Side-chain substitutions in a minibinder against a molybdopterin synthase subunit

The target was the sulfur carrier subunit of molybdopterin synthase from Chloroflexota, and the binder was a helical protein of 81 residues.

Target sequence: MIKITIKFFAKIKEDIGHNEIELLLKSPTRISKVLEIISKDFGVDINSRKNYMYAKNLEYCKTSEILEDKDELAIIPPVSGGNQ

Starting binder: SEEIKKAMKELVETFEKLQEVKNTDPKEALKLHLRFINLRAILRGAGFDEENGLDDPKVQGLPADEFMELYASKVKEVLNQ

The predicted pose of the binder on its target:
Amino acid sequence: MIKITIKFFAKIKEDIGHNEIELLLKSPTRISKVLEIISKDFGVDINSRKNYMYAKNLEYCKTSEILEDKDELAIIPPVSGGNQ
Amino acid sequence: SEEIKKAMKELVETFEKLQEVKNTDPKEALKLHLRFINLRAILRGAGFDEENGLDDPKVQGLPADEFMELYASKVKEVLNQ
Repeated sequence: MIKITIKFFAKIKEDIGHNEIELLLKSPTRISKVLEIISKDFGVDINSRKNYMYAKNLEYCKTSEILEDKDELAIIPPVSGGNQ
Repeated sequence: SEEIKKAMKELVETFEKLQEVKNTDPKEALKLHLRFINLRAILRGAGFDEENGLDDPKVQGLPADEFMELYASKVKEVLNQ
């Protein structure tokens, strides 16, 4: 089991209702699986947001990357166009 | 309000620091980028975008770097009044 911190920003933070959450996951787990889990658990479709970016431990990353214990994942909405 | 003015000052400072490090310290640049988007969300919630013409689709459609520069410039302008 690995423990991961997920950090939310701007509009996605408001929709989720938390600045951050922790998840206990089996290893190996890809970022894309985490996005699926969060979308299902909070009823927010993160996967449909094409303009979102992601960072693992403050380095931009792809959703195909594997998470390790104590990793921090930032879900980064665009700085503009959040007005809906 | 004092809360909104504080957020305005922090946004300008954040943008200026971001320009200083964006080509040399990618982790710090990312921290500052994330801080900027949170501060802008606060200002938008207070009506700043509408009050200052920043809700214009032409502005909203700018690339991120150009949007942030324009936004910070407008905030700085308002602070100096």

The site consisted largely of loops around the target's strand residue I76. Binder helix 2 lay across target F9 and A10, L58 to Y60, and I76, P77 and V79, while helices 4 and 5 met the stretch from V79 to G81. All structures, and all verdicts on whether binding rose, fell or held, came from computation rather than measurement. Each variant was built on the best design so far, the incumbent, and compared with it.

1. The first variant was A41→L + Q60→E. Binder A41, in helix 2, rested against target A10, while Q60, in helix 4, made hydrogen bonds with target S80 and G81. Predicted affinity decreased sharply, and no reliable pose emerged. Leucine may have been too large for the space beside A10, but the two effects were not separated.

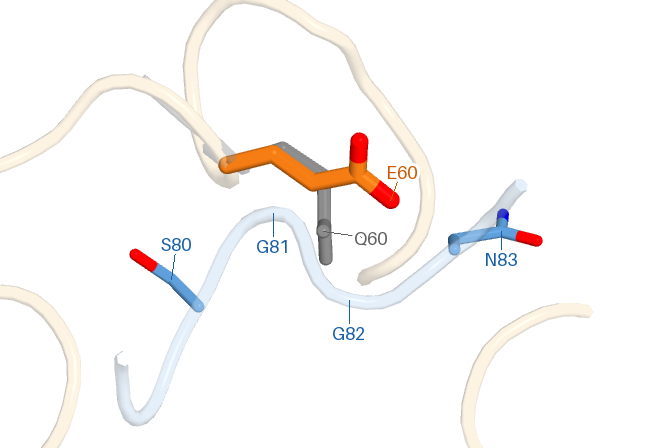
Q60→E near target S80, G81, G82 and N83, with the variant overlaid on the earlier pose, the old side chain in gray, the new in orange and target residues in blue. Each close-up shows one of several predicted models, with close polar atoms joined by dashes; the discussion ignores those that don't recur across predictions.

2. K6→E reversed a charge in binder helix 1, where the lysine had no stable contact with the target. The variant ranked about level with the incumbent and was not kept. The glutamate made no lasting contact either, which probably explained the indifference.

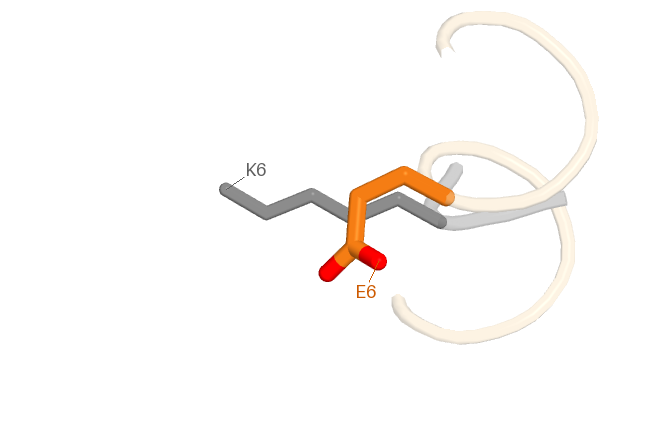
K6→E, with no target residue near enough to draw.

3. D65→E lengthened an acidic side chain in binder helix 5 that made no consistent target contact. It came out behind in the prediction. The binder could no longer be placed with confidence, a result the contacts did not explain.

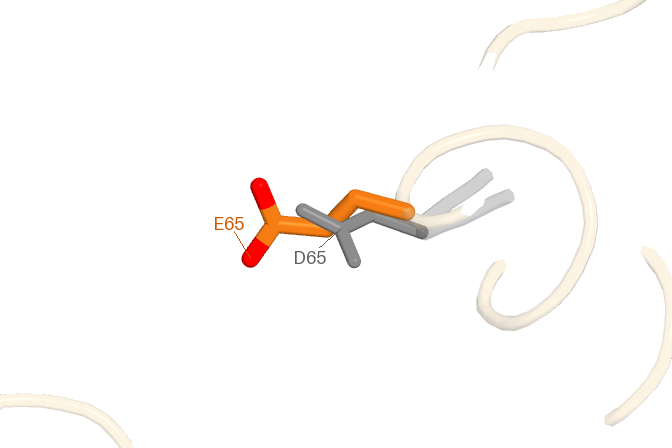
D65→E, with no target residue within drawing range.

4. A64→W replaced a helix 5 alanine that only grazed target V79. The variant was far inferior by the score. No dependable pose was found, perhaps because the indole ring could not fit where helix 5 approached the target loop.

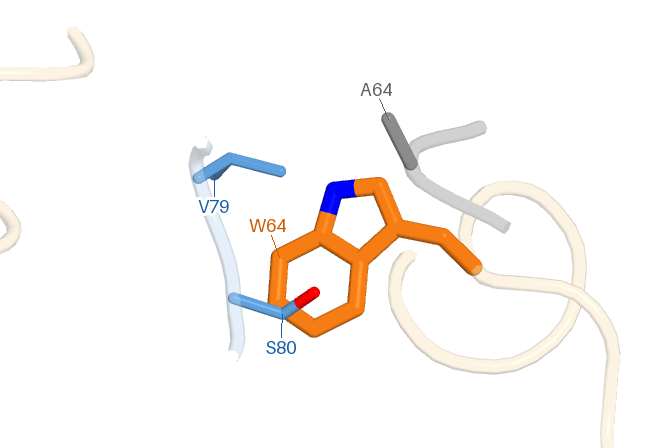
A64→W overlaid on the earlier pose, beside target V79 and S80.

5. Q60→E + F67→Y altered the glutamine bonded to target S80 and G81, together with a helix 5 ring lying against V79 and S80. Predicted affinity was essentially unchanged, and the starting design remained the incumbent. E60 kept its backbone bond to S80 but lost the bond to G81, while Y67 preserved the ring's packing. Binder R40 traded a hydrogen bond to V79 for packing against S80, and I37 lost touch with target F9 and P77. The tolerance of E60 here suggested, without proving, that A41→L had been the trouble in variant 1.

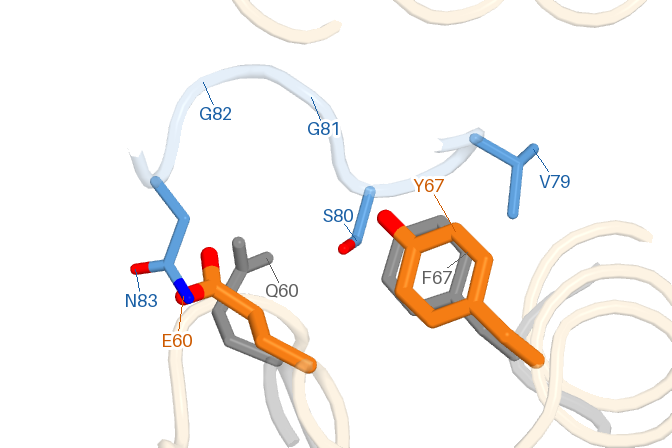
Q60→E + F67→Y with target V79, S80, G81, G82 and N83.

6. N38→D changed a helix 2 residue that lay against target F9 and hydrogen-bonded to the backbone of A10. Predicted affinity increased greatly, and the variant became the incumbent. D38 retained both interactions and added a salt bridge to target K13, although binder I37 lost contact with P77. Aspartate has nearly the shape of asparagine, so the gain probably came from adding a complementary charge to a side chain that already fitted.

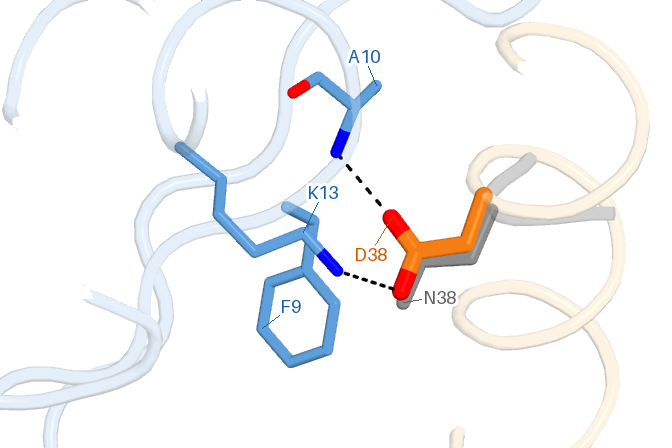
N38→D with target F9, A10 and K13.

7. K31→W + I37→F put two aromatic rings into helix 2, where K31 touched target L58 and I37 touched F9 and V79. The pair ranked far worse. The model gave no trustworthy arrangement of the complex; either ring, or both, might have kept the helix from seating.

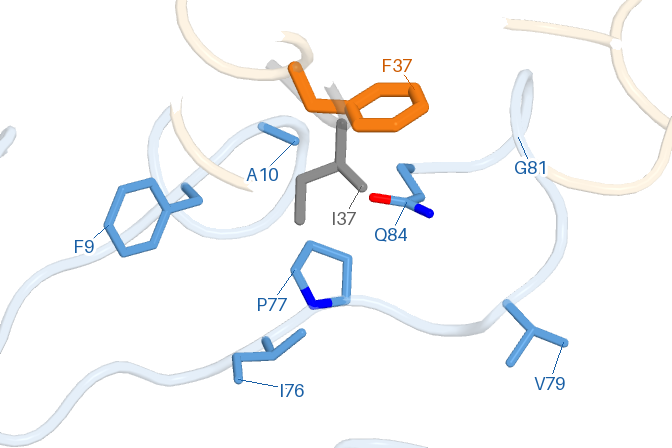
I37→F with target F9, A10, I76, P77, V79, G81 and Q84.

8. H33→K replaced a helix 2 histidine in marginal contact with target Y60, I76 and V79. The variant came out ahead in the prediction, and K33 was carried forward with D38. The lysine itself only brushed Y60, V79 and Q84. Elsewhere, binder L30 reached target I76, while K31 lost contact with L58 and I37 with F9. A flexible side chain may have let the helix settle differently, though the contacts offered no clear cause.

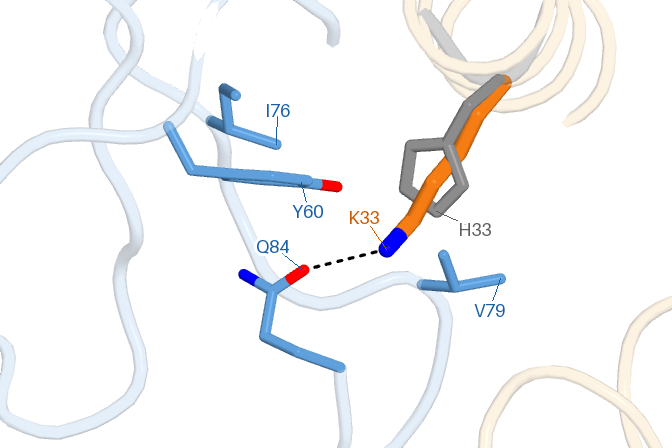
H33→K with target Y60, I76, V79 and Q84.

9. L34→S exchanged a helix 2 leucine, nestled against target F9 and I76, for a small polar residue. A large decrease in predicted affinity followed. The pose became uncertain, presumably because serine could not cover these two hydrophobic side chains.

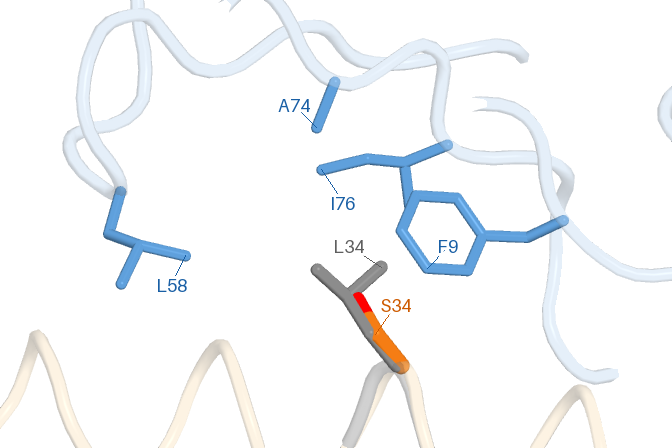
L34→S overlaid on the earlier pose, with target F9, L58, A74 and I76.

10. L34→V replaced the same leucine, the partner of target F9 and I76, with a shorter hydrophobic residue. It was inferior by the score. V34 still touched both partners, and binder L30 and K31 gained contacts with target A55 and L58, respectively. Taken with the larger loss for serine, this suggested that hydrophobicity did part of the work and that leucine's reach, or its greater helix propensity, did more.

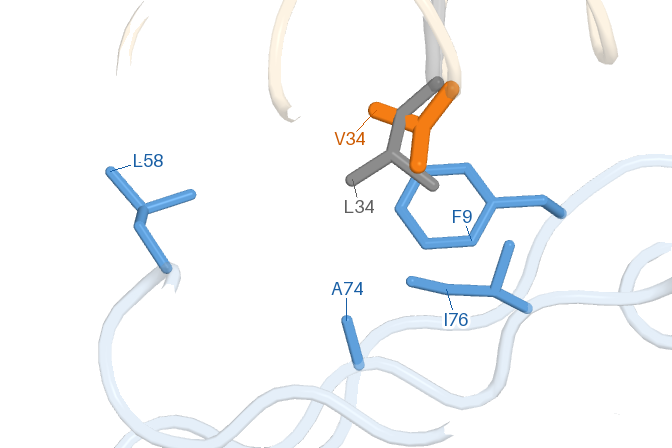
L34→V with target F9, L58, A74 and I76.

11. L30→S altered the leucine one turn earlier in helix 2, which lay against target L58, Y60 and I76. The variant fell far behind in the prediction. It had no well-defined pose, and the likely cause was the loss of nonpolar cover over those three residues.

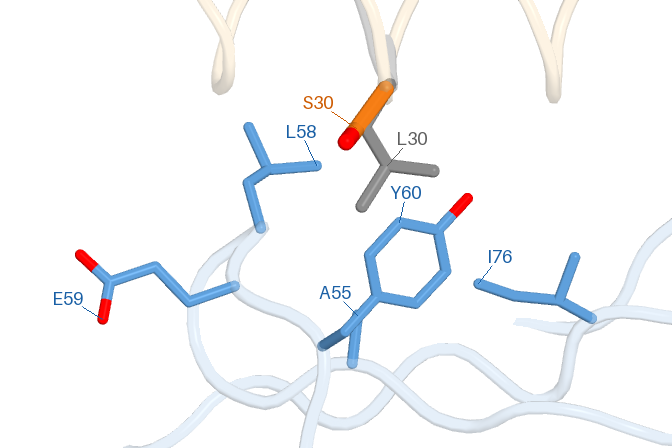
L30→S overlaid on the earlier pose, with target A55, L58, E59, Y60 and I76.

12. R44→A + F67→Y combined changes in helices 2 and 5. Binder R44 had initially bonded to the backbone of target G82 but had no persistent contact in the incumbent; F67 lay against V79 and S80. The variant was superior by the score, and both substitutions were kept. A44 made no stable contact, and Y67 retained the ring's partners. Binder L30 lost its packing with I76, while F36 and R40 lost their interactions with V79. These changes did not explain the gain, and neither substitution had been tested alone.

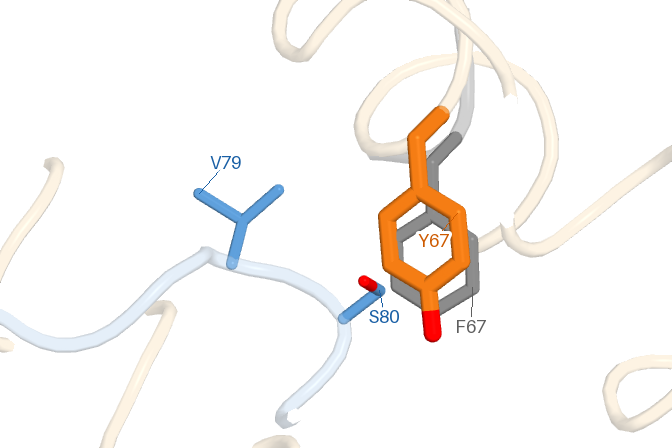
F67→Y with target V79 and S80.

13. In K33→G + L62→E, the lysine being replaced had by now formed a hydrogen bond to target Y60 and leaned on V79, whereas L62, in a binder loop, had no regular target partner. Predicted affinity decreased. Neither new residue engaged the target, and V79 lost contact with binder A64 while regaining F36. Removal of the lysine's interactions, or glycine's tendency to loosen a helix, could have been responsible, but E62 could not be excluded.

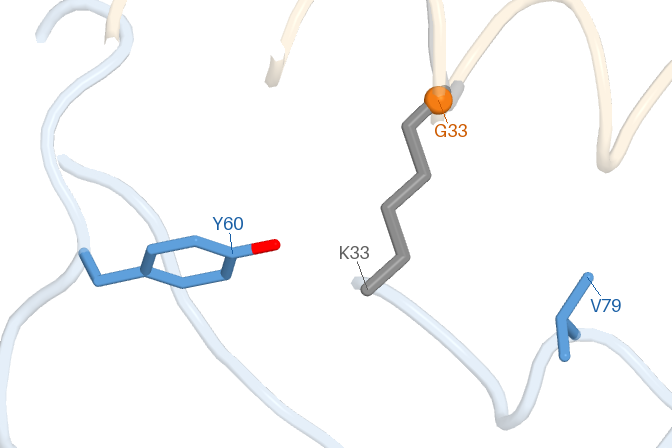
K33→G with target Y60 and V79.

14. L30→Y introduced a phenol ring where the binder's leucine touched target L58 and Y60. The variant ranked much worse than the incumbent. No convincing pose was obtained. Since serine had also fared poorly, the position appeared sensitive to size, polarity or both.

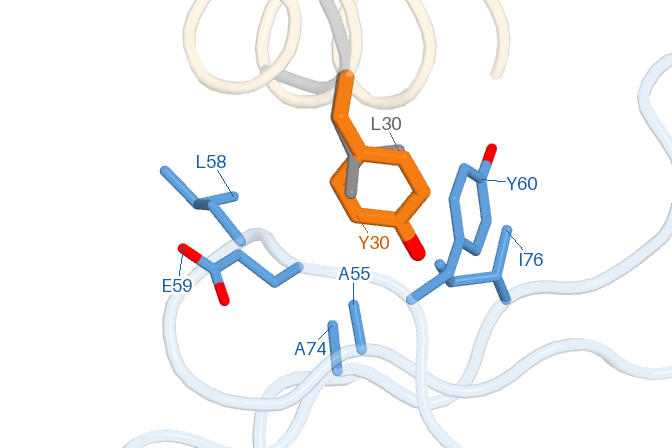
L30→Y overlaid on the earlier pose, with target A55, L58, E59, Y60, A74 and I76.

15. L30→F placed a ring without the hydroxyl at the same contact with target L58 and Y60. Predicted affinity decreased steeply. F30 touched A55 and I76 as well as the original partners, but binder K27 lost its packing with L58, K33 its packing with V79, and R40 its hydrogen bond to S80. The ring seemed to make room for itself at the expense of other helix 2 contacts. All three substitutions at this position thus pointed to a preference for a medium-sized aliphatic side chain.

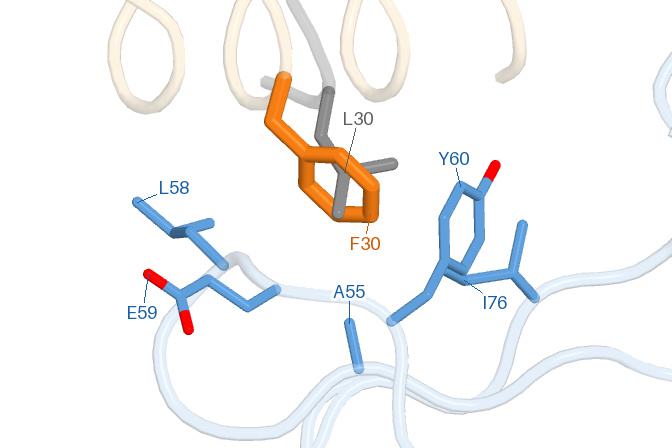
L30→F with target A55, L58, E59, Y60 and I76.

16. L70→V shortened a helix 5 residue that had no sustained contact with the target. The variant came out about even in the prediction and was not adopted. V70 likewise stayed clear of the interface, which probably accounted for the result.

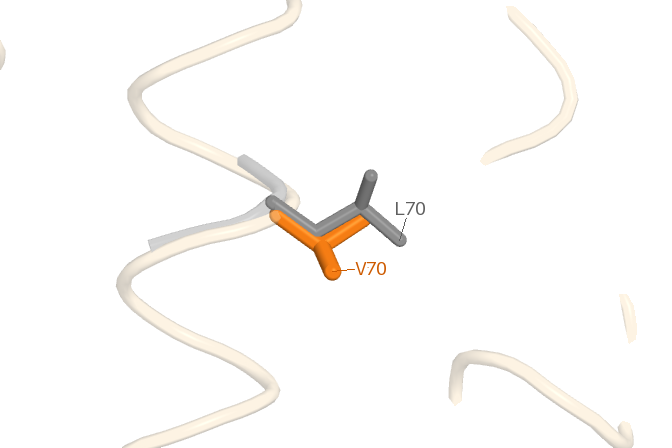
L70→V, with no target residue close enough to show.

The best design overall was variant 12, which carried H33→K + N38→D + R44→A + F67→Y. It ranked far better than the starting design, and its interface was predicted with confidence.

Final binder: SEEIKKAMKELVETFEKLQEVKNTDPKEALKLKLRFIDLRAILAGAGFDEENGLDDPKVQGLPADEYMELYASKVKEVLNQ

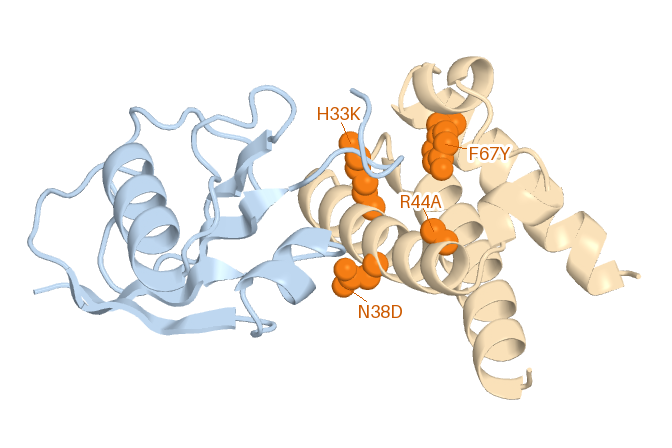
The final complex, with the target in pale blue, the binder in pale orange and side chains that differ from the start as orange spheres.

Against this target, the predictions favored a helix with a closely fitted aliphatic face and a complementary charge toward each end. Leucine was the preferred residue among those tried at binder position 30, against target L58 and Y60, and at 34, against F9 and I76; binder I37 and A41 extended the face to V79 and A10. Aspartate at 38, paired with target K13, gave the clearest gain, while binder K27 formed a salt bridge with target E59. Lysine was favored over histidine at 33, beside target Y60, and binder R40 bonded to the backbone of S80. From helix 5, A64, M68 and an aromatic residue at 67 gathered around target V79.

The predictions disfavored shrinking either leucine, placing a ring at 30 or tryptophan at 64, and, for no evident reason, glutamate at 65. Larger residues at 31, 37 and 41 and glycine at 33 were also suspect, although each had been tried only as part of a pair.